# Shaping a nanobody against an SCP2 domain-containing protein

The target, from an SCP2 domain-containing protein of *Adineta ricciae*: MPQEDLKAQVAFAEINKRAQAQPTLVKKVGAVIVFDITKGGNVQQSWTVDGKQGTIYEGKPKEGATAQVTITVDDDDFIQLATGQANAPALFAKGKLKVKGNVMLAQKLSTLFKEQSKL

The starting binder, a 124-residue nanobody: QVQLVESGGGLVQAGGSLRLSCAASRRIFDYFNMAWFRQAPGKEREFVAKILANGGSTTYGDSVKGRFTISRDKGKNTVYLQMDSLKPEDTAVYYCAARLGMFNLDYEENVAYWGQGTQVTVSS

Modelled complex:
Amino acid sequence: MPQEDLKAQVAFAEINKRAQAQPTLVKKVGAVIVFDITKGGNVQQSWTVDGKQGTIYEGKPKEGATAQVTITVDDDDFIQLATGQANAPALFAKGKLKVKGNVMLAQKLSTLFKEQSKL
Amino acid sequence: QVQLVESGGGLVQAGGSLRLSCAASRRIFDYFNMAWFRQAPGKEREFVAKILANGGSTTYGDSVKGRFTISRDKGKNTVYLQMDSLKPEDTAVYYCAARLGMFNLDYEENVAYWGQGTQVTVSS
Repeated sequence: MPQEDLKAQVAFAEINKRAQAQPTLVKKVGAVIVFDITKGGNVQQSWTVDGKQGTIYEGKPKEGATAQVTITVDDDDFIQLATGQANAPALFAKGKLKVKGNVMLAQKLSTLFKEQSKL
Repeated sequence: QVQLVESGGGLVQAGGSLRLSCAASRRIFDYFNMAWFRQAPGKEREFVAKILANGGSTTYGDSVKGRFTISRDKGKNTVYLQMDSLKPEDTAVYYCAARLGMFNLDYEENVAYWGQGTQVTVSS
């Protein structure tokens, strides 16, 4: 029985804390986006960013919501993207970030992953 | 899930040196911005130093600049604070702090994970 801690679990937990403190951040996404996080090409866990309701949660969209974008990405690639250590267009060009649905809506995710440094 | 454990504190004479260590418990350590904070008796916790996950850039508080050096060993999931030319004013509990590299980590309220702290006492 594999018990795997995904790096995405830590990232989404921290994103969710930020979303709870600043609820408008998720609503600025404006779309329902699903992340299918893989290891070895197999989906391990999905997360839903519901930009219409302003919520983020594990799993597929809840009853009444329909994914407008589904992003499939390996856990290692995801955490590098979310922390600014990988470039999304480059991952997409290499086939490491797969987008199903409206790619233009996916571009709004930057409001969730990166914050300008204020060091 | 993510635990930070500080070590290396102790009693040292003014002008001396001490090296603090902060070990992280999880394999995602390479993606964390890491920092040191300190709290002297009767004072608020203050920023000491940080090192970013992306690019490894370092930043120091004004009172320690030139005397303290933060570094990390990604292979050992450890961050260090080398403290040189220590002064009695450096006496404090030193805390390791972390937040995933997609978020700012220079204010106490932005910290996601704290260690329990290690006491540094500098005698004159």

The site combines hydrophobic target residues, including Val10, Ala11 and Ile79, with charged Lys7, Glu14 and Arg18, all in helices, and a loop carrying Gly84 and Gln85. Of the nanobody's three binding loops, CDR1 starts against target Lys7, Val10 and Ile79, CDR2 beside Gly84, and CDR3 along Ala11, Glu14 and Arg18. Numbering is sequential along each chain and follows no antibody scheme.

Every structure and outcome here is computed rather than measured. Each design is made from, and compared with, the best so far, called the parent.

## CDR3 and the target helices

The first design makes three CDR3 replacements, M102P, F103R and L105I, and the model predicts a stronger interface. The binder shifts: where Met102 reached target Ala11, Ile15, Ala82 and Phe113, Pro102 rests on Thr83, and binder Leu100 gains contact with target Ile79 and Thr83. Arg103 trades the old ring's packing on target Glu14 and Arg18 for Ser117, while position 105 still makes no steady contact.

Proline may stiffen the loop usefully, offsetting the like charges of binder Arg103 and target Arg18, but the three effects cannot be separated. All three replacements carry forward.

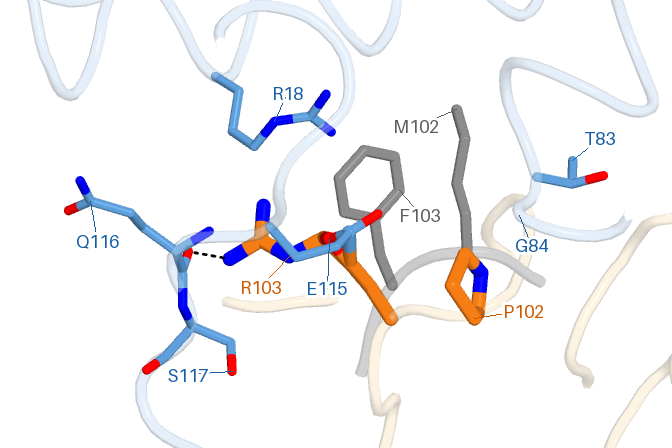
M102P and F103R near target Arg18, Thr83 and Ser117, with the old binder laid onto the new pose; old side chains are gray, new ones orange and target residues blue. In every panel, a dashed line is a polar contact in that particular model; only those that persist from model to model count as bonds in the text.

## CDR1 beside target Lys7 and Val10

Introducing I28F and F32L in CDR1, N54K in CDR2 and R99K in CDR3 raises predicted affinity. Phe28 keeps isoleucine's contacts with target Lys7 and Val10, though not Ile79, and Leu32 gives up Val10. Lys54 forms a hydrogen bond to the target's Gly84 backbone. Lys99 switches the salt bridge from target Glu14 to Glu115 and avoids Arg18, possibly easing repulsion, while binder Tyr113 gains a hydrogen bond to Glu14. The credit belongs to the set, and this design becomes the parent.

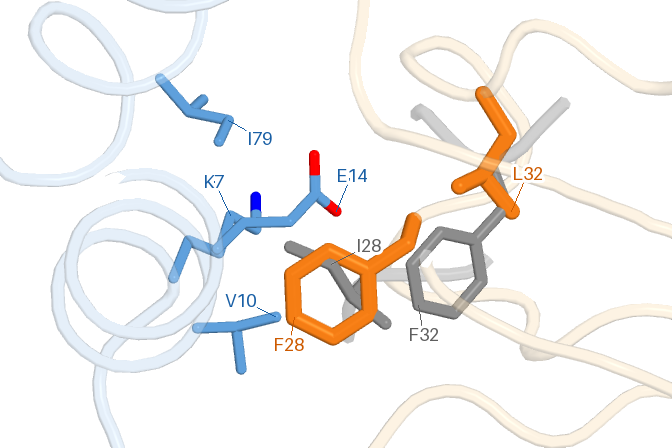
I28F and F32L with target Lys7, Val10, Glu14 and Ile79.

F28K, by prediction, makes the binder bind far worse. The parent's ring lies against target Val10 and Lys7, whereas the variant cannot be placed reliably. Lysine probably sacrifices hydrophobic packing while bringing a positive charge toward target Lys7. Phe28 stays.

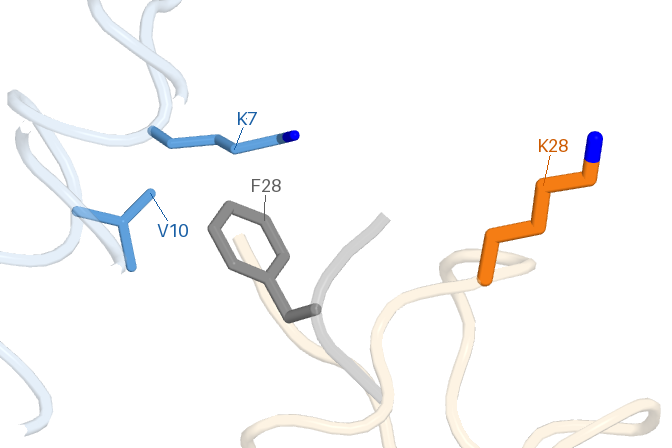
F28K laid onto the parent's pose, beside target Lys7 and Val10.

One residue earlier, R27A leaves the modelled hold on the target about as it was. Arg27 makes a salt bridge with target Asp5 and a hydrogen bond to its backbone; alanine only grazes target Lys7. Those polar links seem to add little, perhaps because water competes for them. The parent is kept.

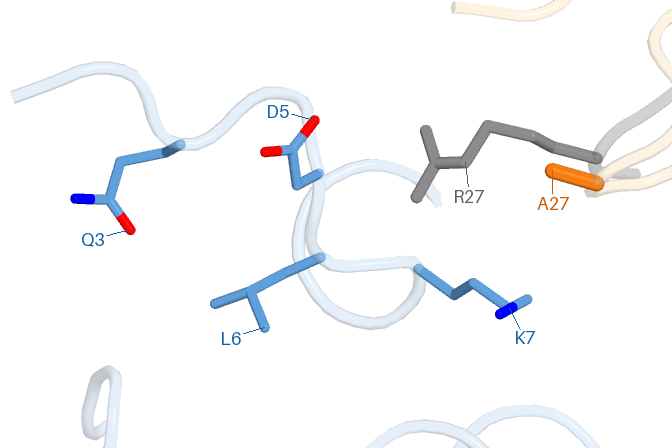
R27A beside target Asp5, Leu6 and Lys7.

With F28I in CDR1 and G101A in CDR3, the predicted interaction is essentially unaffected. Ile28 keeps target Lys7 but loses Val10, which binder Val2 now touches. Ala101 settles against target Thr83, which glycine only brushed. In this pairing, another hydrophobic residue at 28 and an extra methyl at 101 appear tolerable, though neither is adopted.

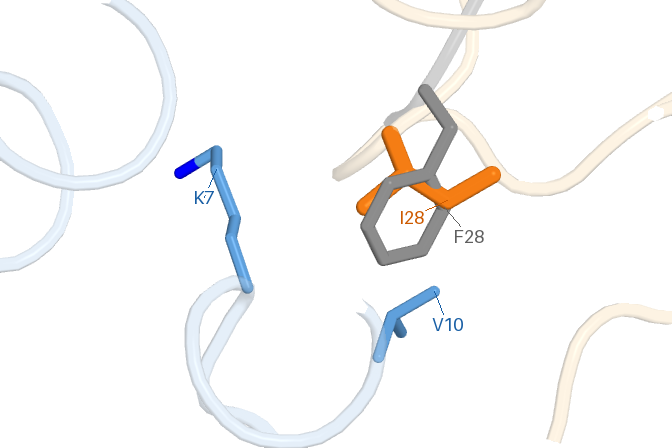
F28I with target Lys7 and Val10.

## Along CDR3

The model says that E109S strengthens the interface. Neither glutamate nor serine makes steady contact with the target from this position, so the contacts do not explain the gain. Ser109 joins the parent.

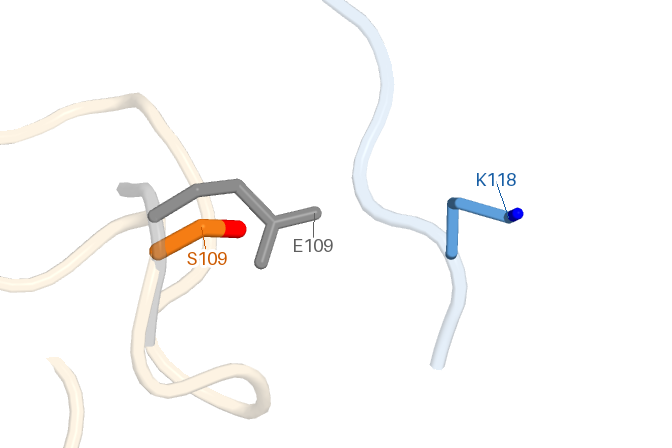
E109S with target Lys118.

Introducing L100A, P102R, R103K and N104F lowers predicted affinity sharply, and no dependable pose emerges. In the parent, Leu100 packs among target Val10, Ala11, Glu14 and Thr83, and Pro102 meets target Thr83 and Phe113. Binder Arg103 lies against target Arg18, and Asn104 skims target Lys118. Shortening the leucine and exchanging proline for a long, charged side chain could both undo this fit, but neither is tested alone. The design is dropped.

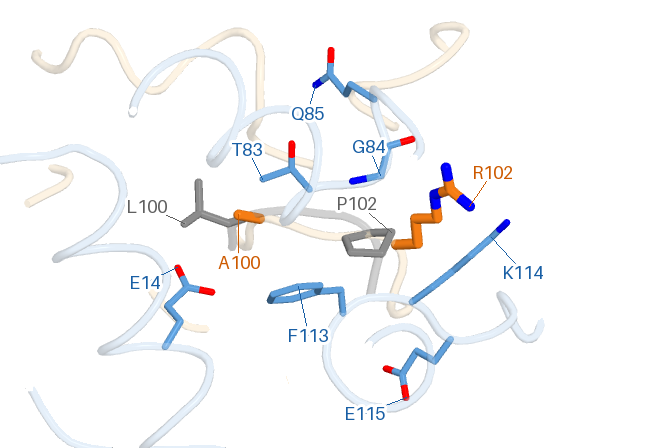
P102R and L100A laid onto the parent's pose, near target Glu14, Thr83 and Phe113.

R27Q in CDR1, with L100F and Y107R in CDR3, is expected to make binding far worse. Again the model finds no convincing placement. The parent's Tyr107 hardly reaches target Lys118, and position 27 has already tolerated alanine. Suspicion therefore falls on Phe100, whose rigid ring may not fit the space leucine fills, though the other replacements could contribute. The parent stands.

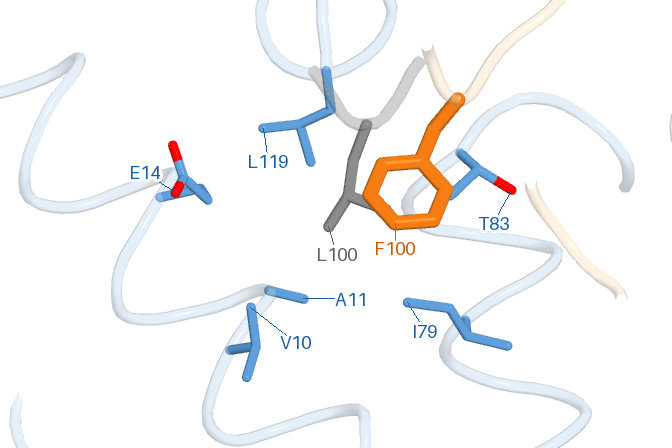
L100F among target Val10, Ala11, Glu14 and Thr83.

## The loops around target Ile79, Thr83 and Glu14

Y31P in CDR1, with N104A, A112L and Y113R in CDR3, leaves the predicted hold looser. The binder adopts a different pose. Tyr31's packing on target Ile79 and Thr83 gives way to a hydrogen bond from the proline backbone to target Lys7, and Ala104 loses a faint contact with target Lys118.

Leu112 still touches target Glu14, and Arg113 forms a salt bridge with it in place of tyrosine's hydrogen bond, but also approaches the target's positive Lys17. The new bridge apparently cannot repay the combined costs, and nothing carries forward.

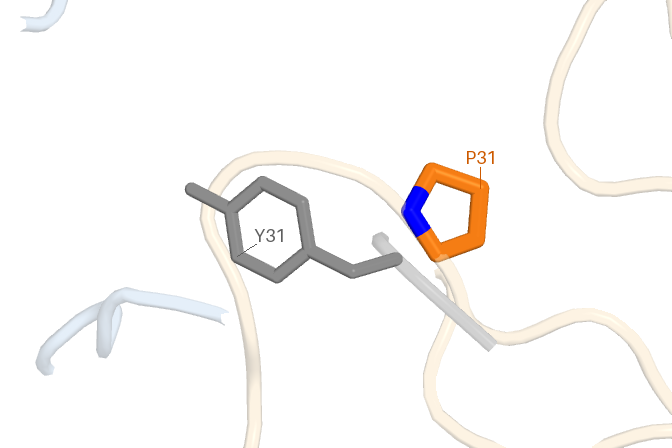
Y31P, with the old binder laid onto the new pose.

The computed interaction between the target and the Y31I, G101W, P102V variant suffers badly. Trp101 makes broad contact that glycine could not, including target Ala11, Ile15 and Ala82. However, the binder shifts: Ile31 keeps target Ile79 but loses Thr83, and Val102 moves to target Leu119. The hydrogen bonds from binder Asp30 and Lys54 to target Gln85 and Gly84 disappear. A bulky residue may gain its own contacts by displacing its neighbours. The parent is retained.

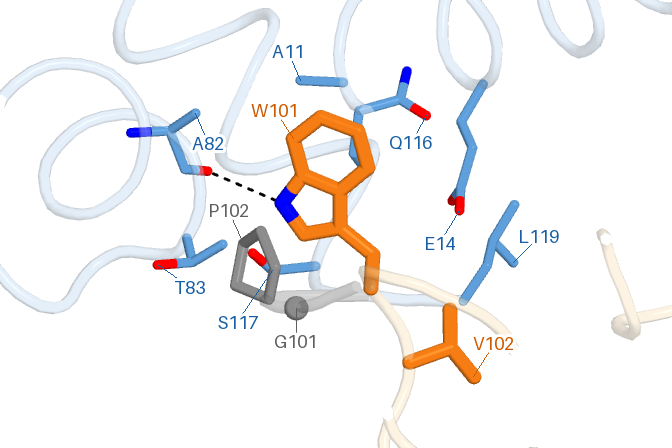
G101W and P102V near target Ala11, Ala82, Thr83 and Leu119.

According to the model, combining Y31D, the CDR2 replacement L52G, K99R and P102F greatly weakens the interface. There is no trustworthy pose to inspect. In the parent, Leu52 and Lys99 have little or no target contact, whereas Tyr31 and Pro102 both lean on target Thr83. A charged aspartate near target Ile79, or a bulky ring in place of proline, could plausibly disrupt this patch. The design is set aside.

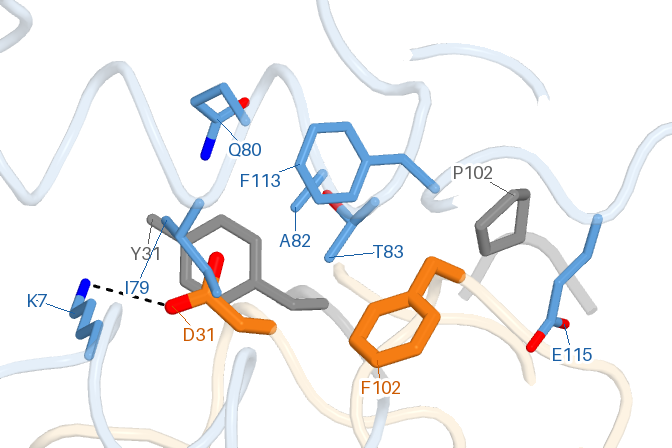
P102F and Y31D with target Ile79, Thr83 and Phe113.

Introducing A53H in CDR2 with G101Y, P102D and Y113N in CDR3 lowers expected affinity steeply. The variant's placement is uncertain, so only the parent offers clues. Its small Ala53 and Gly101 sit just against target Gln85 and Thr83, respectively, where rings might crowd. Asp102 adds charge at a packing position, and Asn113 may be too short to reach target Glu14. None is kept.

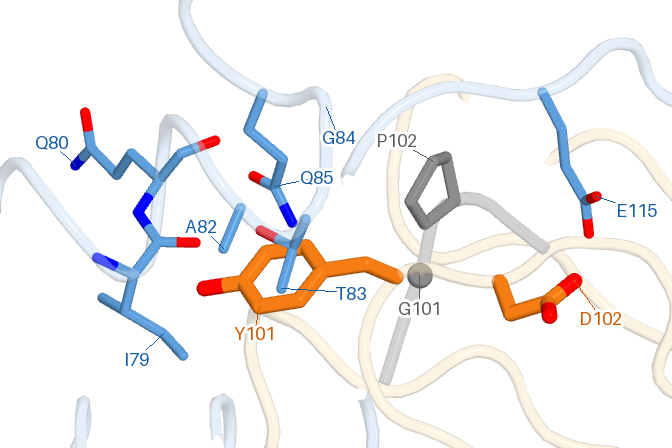
P102D and G101Y laid onto the parent's pose, near target Ala82, Thr83 and Gln85.

F28M and Y31F in CDR1, with L100I and D106S in CDR3, make the nanobody bind worse in the prediction. Much of the packing survives: Met28 keeps target Lys7 and Val10 and adds Ile79, Phe31 keeps Ile79 while trading Thr83 for Lys7, and Ile100 retains leucine's partners. Position 106 still has no steady contact. Binder Tyr113 loses its hydrogen bond to target Glu14, suggesting that even conservative replacements can disturb the fit elsewhere. The parent stays.

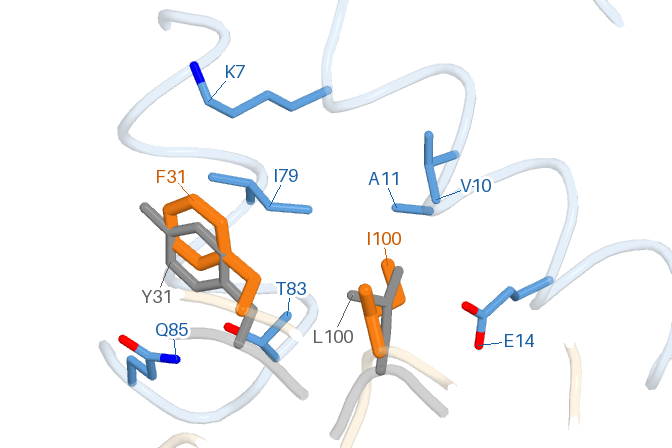
L100I and Y31F with target Val10, Glu14, Ile79 and Thr83.

## CDR2, CDR3 and the surface near target Arg18

L52E in CDR2 and N110D in CDR3 leave the modelled hold tighter. Glu52, like leucine, has no steady target partner, while Asp110 comes just within reach of target Arg18. Binder Tyr31 gains contact with target Gln85, and Pro102 with target Ser117. Added negative charge may complement the target's arginine, but that contact is marginal and neither replacement is isolated. Both carry forward.

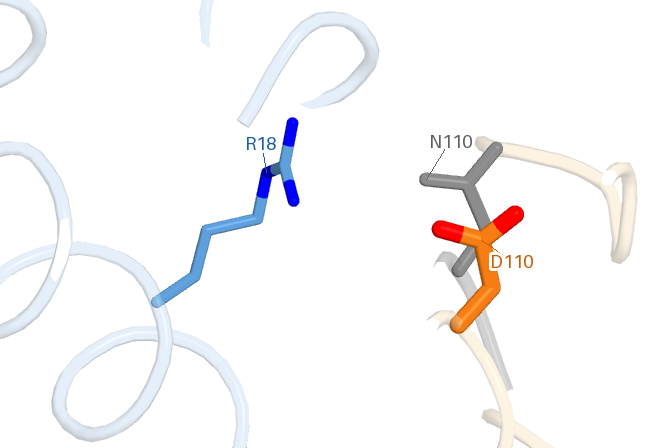
N110D beside target Arg18.

With L100I alone, the predicted interaction suffers. Ile100 keeps the backbone hydrogen bond to target Glu14 and contact with Thr83, but loses Val10 and Ala11. A new hydrogen bond from binder Arg103 to the target's Lys118 backbone does not compensate. Isoleucine matches leucine in size but branches closer to the backbone, so shape appears to matter here. Leu100 stays.

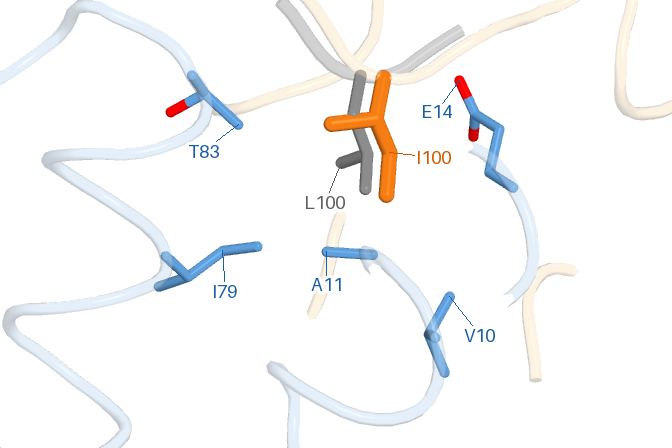
L100I among target Val10, Ala11, Glu14 and Thr83.

The model finds that R103S and A112M, both in CDR3, weaken the interface substantially. Ser103 touches target Glu115 instead of Arg18, and Met112 meets target Glu14 as alanine did. Elsewhere, binder Leu100 loses target Ala11 and its hydrogen bond to Glu14, and binder Asp30 loses its bond to target Gln85. Arg103 may support the loop despite the nearby like charge, or methionine may crowd it. The parent is unchanged.

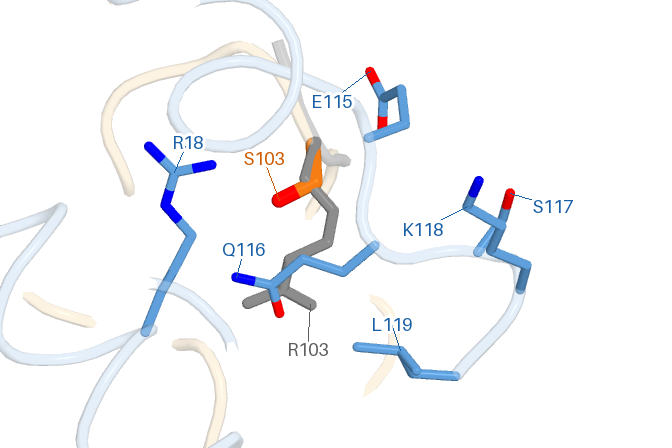
R103S with target Arg18, Glu115 and Ser117.

Introducing A53L in CDR2 with K99Y and P102Y in CDR3 lowers predicted affinity by a wide margin. Leu53 presses more fully on target Gln85, and Tyr99, like lysine, only grazes target Glu14. Tyr102 keeps target Thr83 and spreads onto Ala82 and Phe113 through Glu115. The binder shifts, its Arg103 gaining a salt bridge to target Glu14, while its Tyr31 leaves Gln85 and its Arg27 nears the positive Lys7. The displacement may cost more than the added contacts return, and the design is not kept.

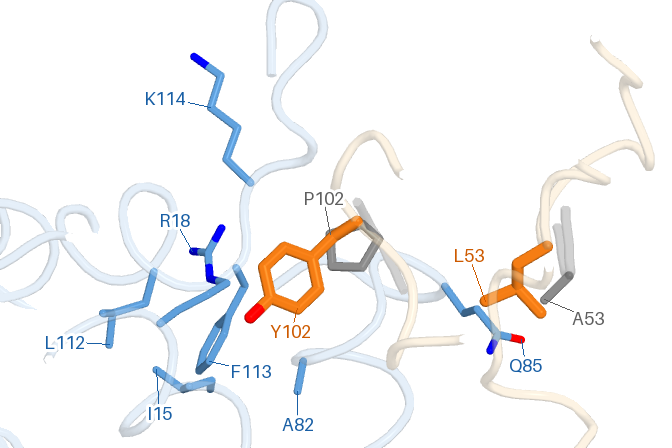
P102Y and A53L near target Ala82, Gln85, Phe113 and Lys114.

## The whole interface

The best design overall carries I28F, F32L, L52E, N54K, R99K, M102P, F103R, L105I, E109S and N110D. It is predicted to bind far better than the starting nanobody, with a confidently modelled interface.

Its sequence: QVQLVESGGGLVQAGGSLRLSCAASRRFFDYLNMAWFRQAPGKEREFVAKIEAKGGSTTYGDSVKGRFTISRDKGKNTVYLQMDSLKPEDTAVYYCAAKLGPRNIDYESDVAYWGQGTQVTVSS

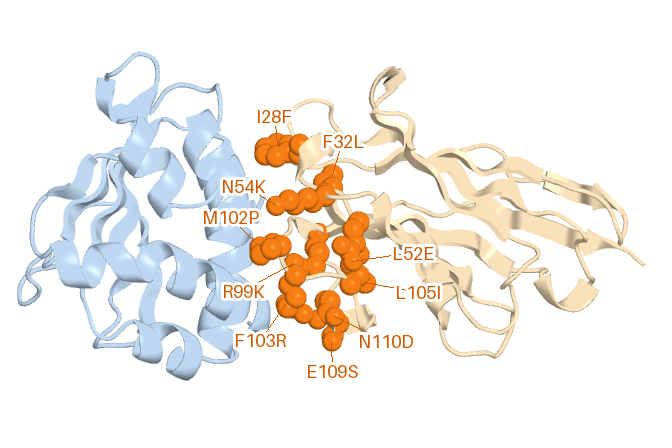
The final complex, with the target pale blue, the binder pale orange and side chains that differ from the start as orange spheres.

The predictions favor closely fitted hydrophobic packing. Binder Leu100 lies against target Val10, Ala11 and Thr83, where even isoleucine does less well. Position 28 suits a hydrophobic side chain such as phenylalanine beside target Lys7 and Val10. Grouped replacements also point, less certainly, to Tyr31 against target Ile79, and to a small residue at 101 and proline at 102 beside target Thr83.

Around this packing, the favored design keeps hydrogen bonds from binder Tyr113 and the Leu100 backbone to target Glu14, from Lys54 to the target's Gly84 backbone, and from the Asp30 backbone to target Gln85. It retains binder Arg103 and Ala112, and benefits from Ser109 and the Glu52 and Asp110 pair despite their scant contact.

The predictions argue against lysine at binder position 28, reshaping Leu100, and combinations that replace Tyr31, put large rings at 101, or bring bulk or charge to 102. On this surface, they favor preserving the loops' existing fit over adding contacts that move them.